# Mutating a minibinder against the copper chaperone PCu(A)C

The most distinctive residue of the site was a target methionine, which offered its backbone to a strand of the binder and its side chain to a helix. It belonged to the copper chaperone PCu(A)C from Nitrobacteraceae.

Target sequence: MKLLRVAVTCALLATAGATSAEDFKAGDLVISHPWSRATPAGARVGAGYLVIENHGTLPDRLLGGSVEVATGFELHDIVREGGVMKMRQLTGIDLPPGSSIEAKPGGRHIMFVGLSHPLAAGETVRGALQFERAGRIEVEFKVIGMGAPPPGRSD

Starting binder, 92 residues: DVEITIRVDGEPSLRFLVPRSEARDSIEFALMEFVVENGLPVSAGYLALQINSDLDALEDDEEDVPVLNGNRLRVIRDGDHYTFVYFPEDDQ

Here is the predicted structure of the unmutated complex.
Amino acid sequence: MKLLRVAVTCALLATAGATSAEDFKAGDLVISHPWSRATPAGARVGAGYLVIENHGTLPDRLLGGSVEVATGFELHDIVREGGVMKMRQLTGIDLPPGSSIEAKPGGRHIMFVGLSHPLAAGETVRGALQFERAGRIEVEFKVIGMGAPPPGRSD
Amino acid sequence: DVEITIRVDGEPSLRFLVPRSEARDSIEFALMEFVVENGLPVSAGYLALQINSDLDALEDDEEDVPVLNGNRLRVIRDGDHYTFVYFPEDDQ
Repeated sequence: MKLLRVAVTCALLATAGATSAEDFKAGDLVISHPWSRATPAGARVGAGYLVIENHGTLPDRLLGGSVEVATGFELHDIVREGGVMKMRQLTGIDLPPGSSIEAKPGGRHIMFVGLSHPLAAGETVRGALQFERAGRIEVEFKVIGMGAPPPGRSD
Repeated sequence: DVEITIRVDGEPSLRFLVPRSEARDSIEFALMEFVVENGLPVSAGYLALQINSDLDALEDDEEDVPVLNGNRLRVIRDGDHYTFVYFPEDDQ
């Protein structure tokens, strides 16, 4: 009887470290796979990406947020216009009922402005998102290598 | 607004239009995104940061800036239009 307890303990440890991509919940909102990318030394800005799903029946709006490693947190978009990509800051991102909104490379993104240090692969960037209806929720952005594929897409 | 053109020599370019008041941070972001999305060497990203920090200090309208591993980055200024041309090492 006493030998079975050791095997159970080892199995529990194996399940704890497989994936670091996490979901965060704020009311009817689910924030999936917040991630960032490593920066070169001397970089002053970083990027934040994520998916937000509104599973509710009411609209919401992402107004902004913060991260501990930066003095500014800006919402941006890239809009294609006549073969030119226009970068512009957004005042917020609408989250209609039942919608899935993605911030990704080449599109909508979060800009971390005024980095206190370069972002390193494997680092966790602690922060928060501010929603108009759901309020404030703490999140963590996982930093991946500069050449690494975006997390959490295919499987 | 400031127009930025980024390309690898012999490849199609990417063109960005950014507000002048946000130009330094937006240029840095655009250059880093371009480096990552096109699989360019990380050294090109480091050098793009250095050039962006000194953009207003350019004395000539065209300068070649050496990067690590013998690669080059050419910066061309024409008014409010900046062109960054990356030359891979096999073009030496």

That methionine was M87. The binder's second strand paired with target M85 and M87, its first helix lay across target V45, A47, H109 and M111, and its second helix met the target loop from P40 to A43. All structures and binding effects here came from computation, not measurement. Each candidate carried mutations in the best binder so far, its parent, and was compared with it.

1. R24Y replaced a first-helix arginine that sat near the like charge of target R44. In our computational screen, it was predicted to weaken binding. The tyrosine variant could not be placed reliably, so the cause remained uncertain.

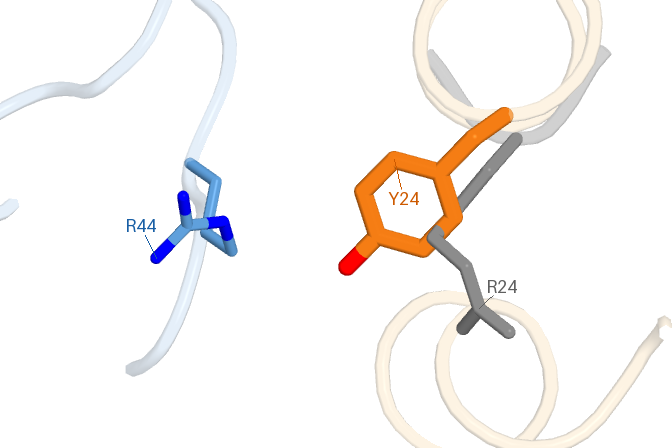
R24Y beside target R44, with the old side chain gray, the new one orange and target residues blue. Each close-up shows one of several predicted models, with close polar atoms joined by dashes; some don't hold up in repeat predictions, and the text doesn't count them.

2. L17A and E22R changed a strand leucine resting on target V84 and K86, and a loop glutamate grazing target H76 and Q89. Scoring suggested better binding, and this candidate became the parent. A17 kept the backbone hydrogen bonds, R22 formed a salt bridge with target E74, and binder R24 no longer lay near target R44. Better charge pairing plausibly helped, though neither mutation was tried alone.

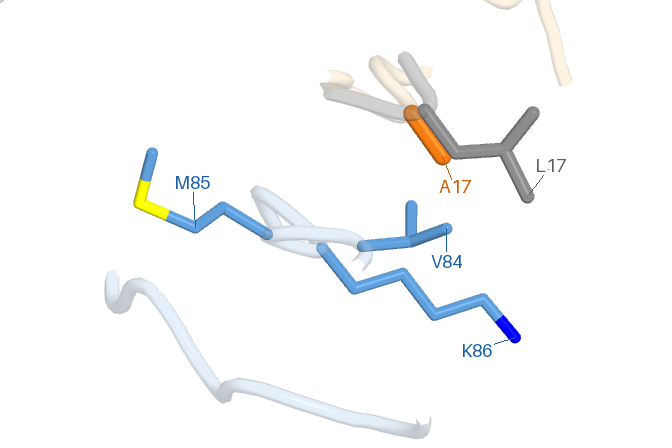
L17A with target V84, M85 and K86.

3. R15V and A17E altered strand residues lying against target V84 and K86, respectively. According to the structural model, they decreased binding. V15 made backbone bonds to target M85 and M87, while E17 lost them, suggesting that the strand pairing had shifted.

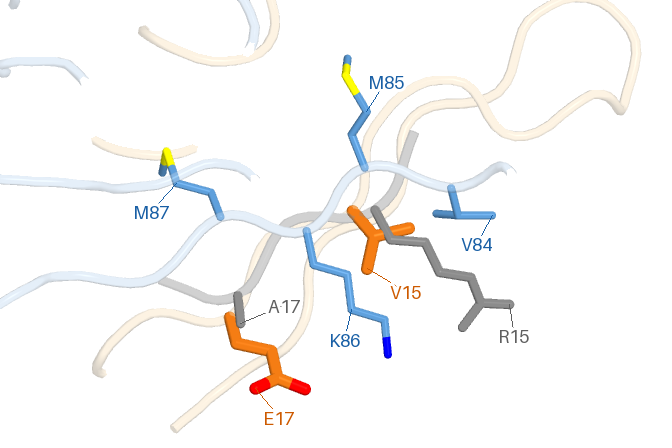
R15V and A17E with target V84 to M87, the old binder overlaid on the new pose.

4. A30L enlarged a first-helix alanine that had no consistent target contact. It was predicted to strengthen binding and was carried forward. Leucine reached target M87, probably burying more of that hydrophobic side chain.

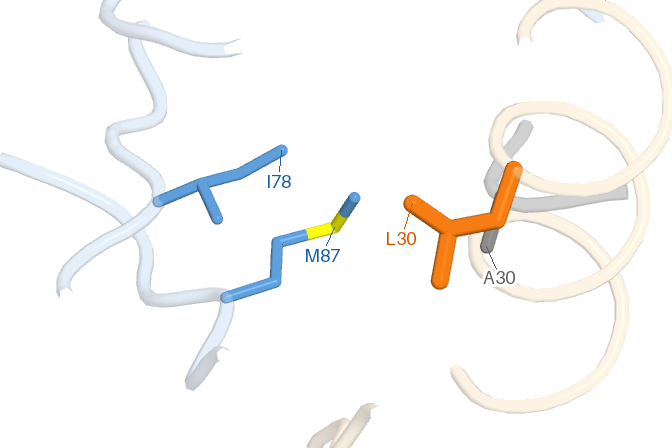
A30L with target I78 and M87.

5. E28A and E33V removed two first-helix glutamates, the former hydrogen-bonded to the backbone of target R44 and V45, the latter to target Y49. Scoring suggested far poorer binding. A28 only brushed target V45, and V33 settled against target P105. Neither side chain could hydrogen-bond, a likely cost that could not be divided between them.

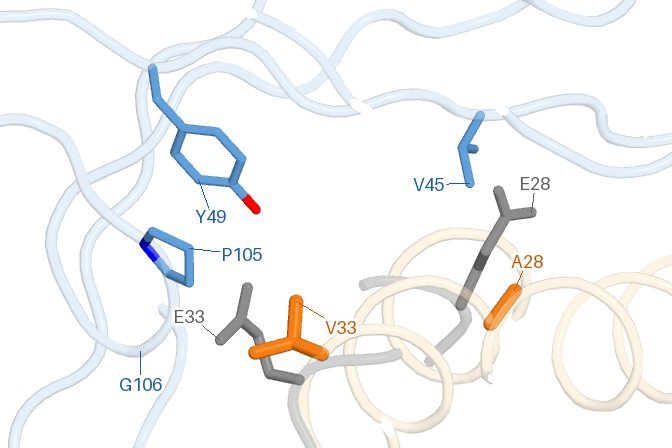
E28A and E33V with target V45, Y49, P105 and G106, the old binder overlaid on the new pose.

6. A17Y and M32T changed the alanine paired with target M85 and M87, and a first-helix methionine touching target P40. In the model, binding decreased. Y17 kept the pairing and reached target V84, but T32 lost steady contact and binder R24 again neared target R44. Either mutation could have been responsible.

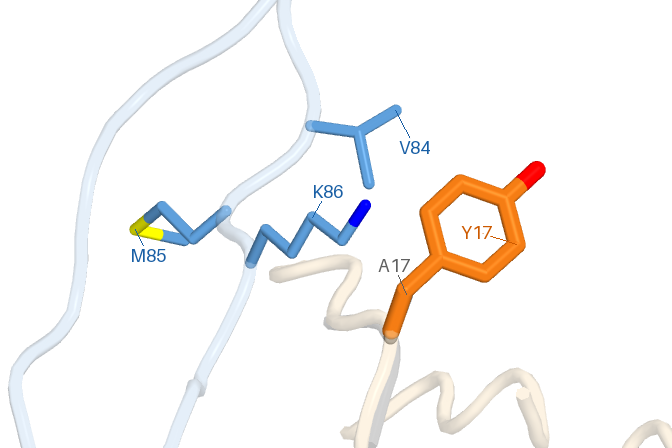
A17Y with target V84, M85 and K86.

7. L14T replaced a strand leucine with no lasting target contact in this parent. Our screen predicted essentially unchanged binding, and the parent stayed. Threonine only skimmed target M85, consistent with a peripheral position.

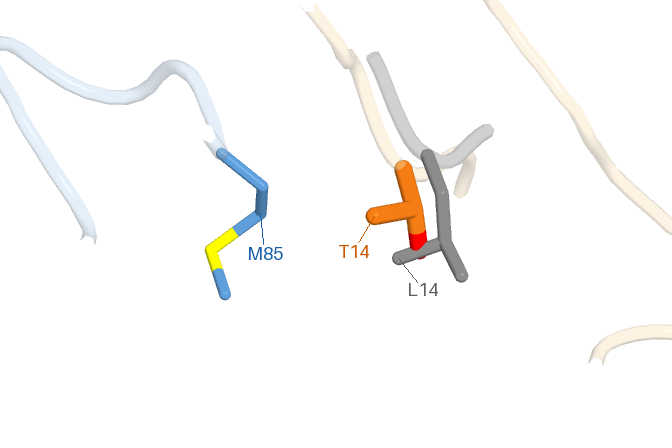
L14T with target M85.

8. Y46R exchanged a second-helix tyrosine that lightly touched target P40 and A41. Scoring suggested about the same binding, so tyrosine was retained. Arginine grazed target P40, apparently trading one marginal contact for another.

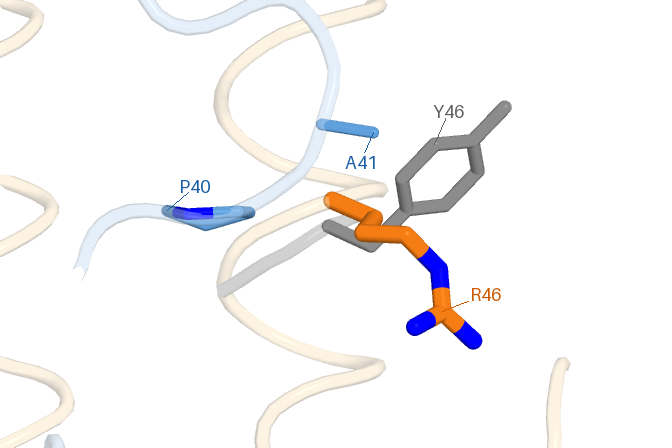
Y46R with target P40 and A41.

9. D25L and E33W replaced a first-helix aspartate, which touched target V45 and formed a salt bridge with target R44, and the glutamate bonded to target Y49. Modelled binding decreased. L25 met target M111 and V113, and W33 met target G106, but the new packing seemingly failed to repay the lost polar bonds.

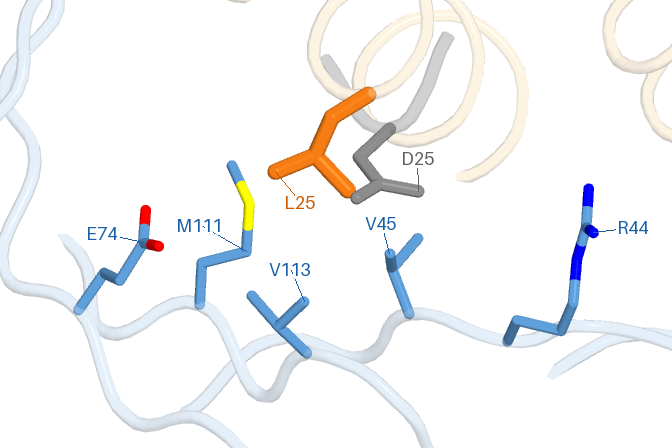
D25L with target R44, V45, E74, M111 and V113.

10. V18I added one carbon to a strand valine at the fringe of target M87. It was predicted to weaken binding greatly. Isoleucine touched that methionine just as lightly, while binder R24 pressed against target R44. Repulsion may have contributed, but the contacts did not explain so large a loss.

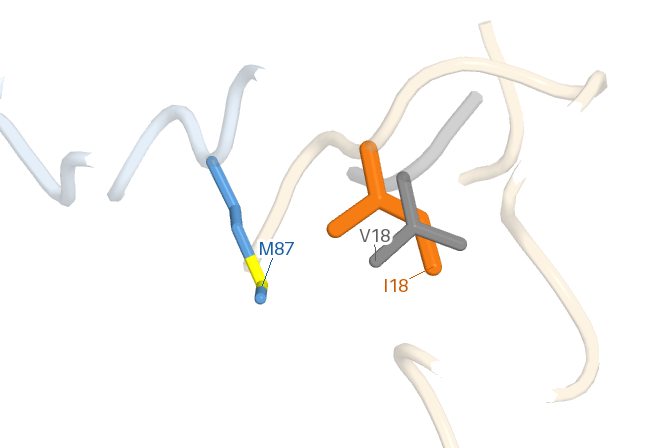
V18I with target M87.

11. F29E put a charge in place of the first-helix ring nestled among target A47, M87, H109 and M111. Scoring suggested much poorer binding. Glutamate hydrogen-bonded to target H109 but lost target A47 and M87, and binder E33 lost its bond to target Y49. This largely hydrophobic pocket probably made a poor home for a carboxylate.

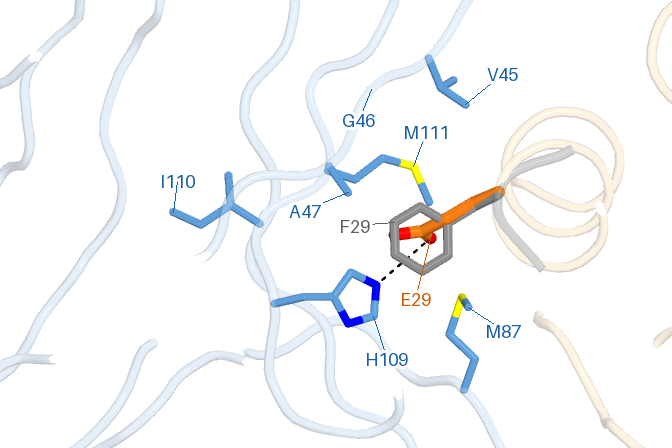
F29E with target residues including A47, M87, H109 and M111.

12. L49P replaced a second-helix leucine lying on target P40 and A43. According to the model, binding was largely unaffected, and leucine stayed. Proline kept both contacts and added target G42, perhaps offsetting its usual cost in a helix.

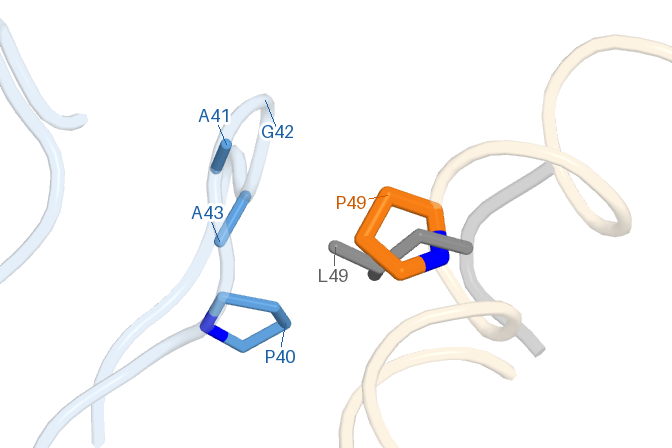
L49P with target P40 to A43.

13. R22H changed the loop arginine that formed the salt bridge with target E74. Our screen predicted weaker binding. Histidine made a hydrogen bond instead, and binder R24 approached target R44. Since histidine is mostly neutral, this pointed to the value of a full positive charge.

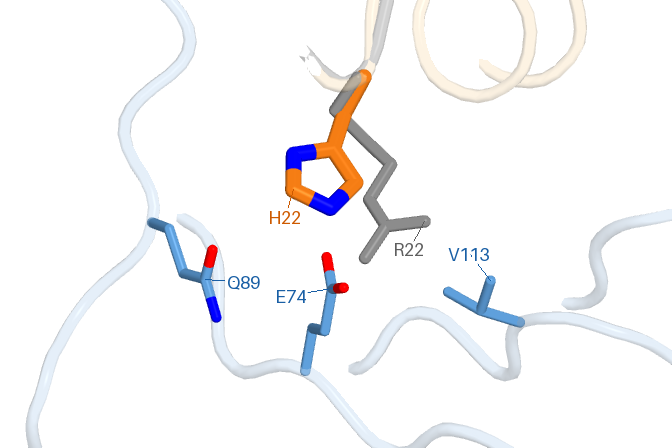
R22H with target E74, Q89 and V113.

14. S26D replaced a first-helix serine in faint contact with target M87 and M111. Scoring suggested poorer binding. Aspartate lay against target M87, where its charge presumably lost water without gaining a partner.

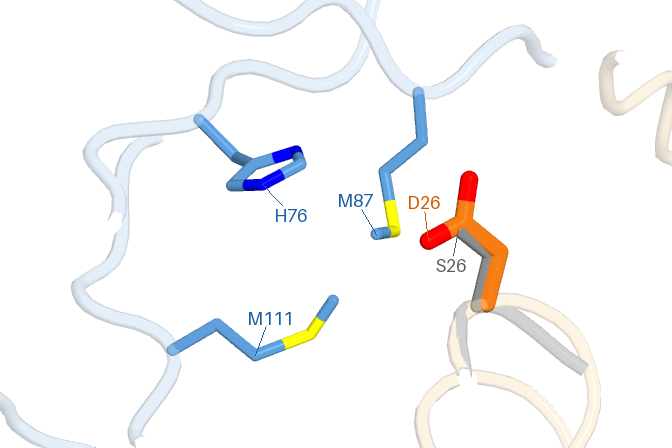
S26D with target H76, M87 and M111.

15. P19I changed the loop proline just after the second strand, which only grazed target M87. In the structural model, binding fell sharply. Isoleucine held no stable contact, binder R24 crowded target R44, and binder E28 lost target A43. Proline's rigidity may have helped position the following helix.

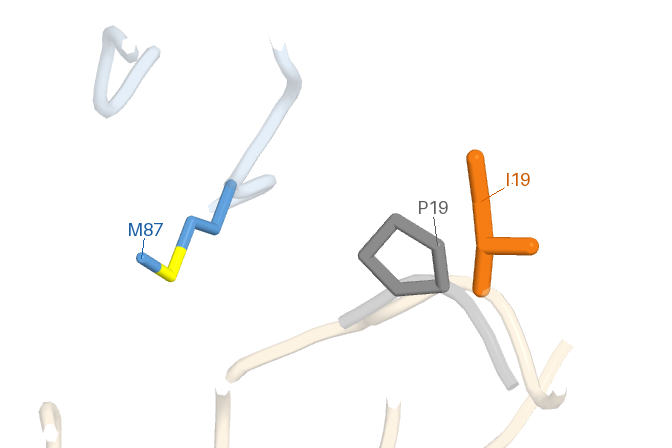
P19I with target M87.

16. F29W enlarged the ring seated among target A47, M87, H109 and M111. It was predicted to weaken binding. Tryptophan gained target I78 and a hydrogen bond to target Y49, but lost target A47, as glutamate had. Fit within the pocket seemed to matter more than added contacts.

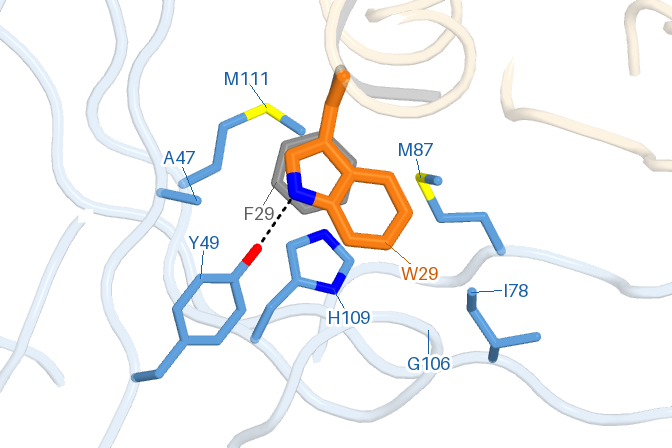
F29W with target residues including A47, Y49, I78, M87, H109 and M111.

17. G45A added a methyl group to a second-helix glycine that scarcely reached target P40. Scoring suggested better binding, making this the parent. Alanine rested on the proline ring, and probably also steadied the helix.

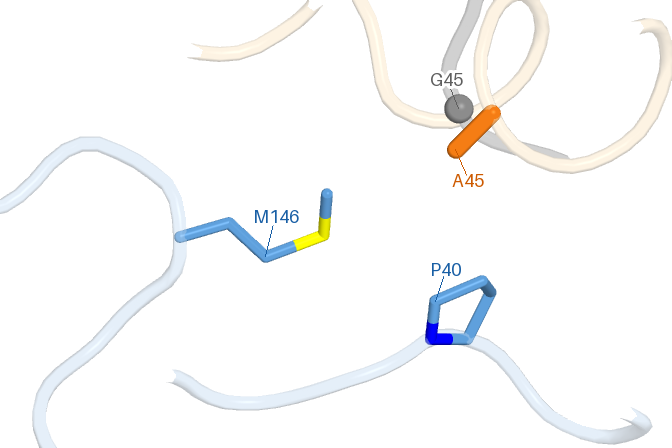
G45A with target P40 and M146.

18. E28D shortened the glutamate that lay along target A43 to V45 and bonded to the backbone of target R44 and V45. According to the model, binding decreased. Aspartate kept the charge but lost those bonds, and binder Y46 lost a hydrogen bond to target A41. Side-chain reach was the likely requirement.

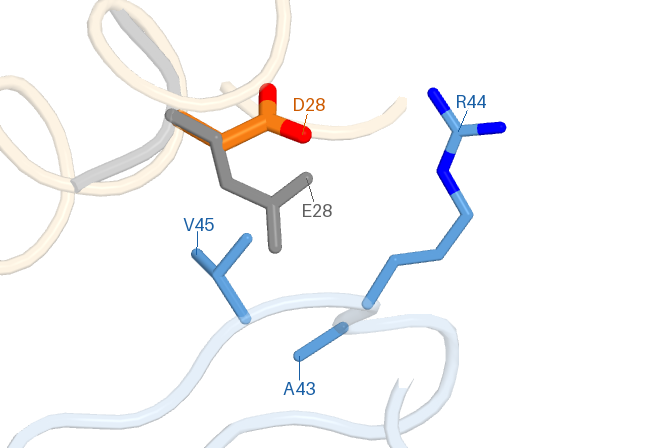
E28D with target A43, R44 and V45.

The best design was candidate 17, carrying L17A, E22R, A30L and G45A. It was predicted to bind far better than the start, with a confidently modelled interface.

Final sequence: DVEITIRVDGEPSLRFAVPRSRARDSIEFLLMEFVVENGLPVSAAYLALQINSDLDALEDDEEDVPVLNGNRLRVIRDGDHYTFVYFPEDDQ

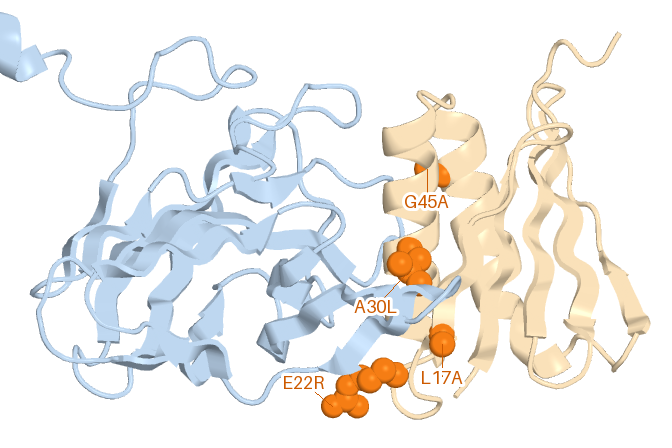
The final complex, target pale blue and binder pale orange, with side chains that differ from the start as orange spheres.

Against this target, the predictions favored a binder strand paired through positions 15 and 17 with target M85 and M87, beside a hydrophobic center: F29 in the pocket at target A47, and L30 on target M87. Around these, they favored a long carboxylate at binder position 28 to reach the backbone of target R44 and V45, arginine at 22 facing target E74, and alanine at 45 against target P40. Support for binder D25, M32 and E33 came only from paired mutations, while positions 14, 46 and 49 tolerated the replacements tried.

The predictions disfavored acids against the target's methionines, a larger ring at binder position 29, and the changes tried at binder V18 and P19, despite their slight contacts. Binder R24 often approached target R44 in poorer candidates, yet tyrosine there also fared worse, so the favored arrangement kept that arginine and held the two charges apart.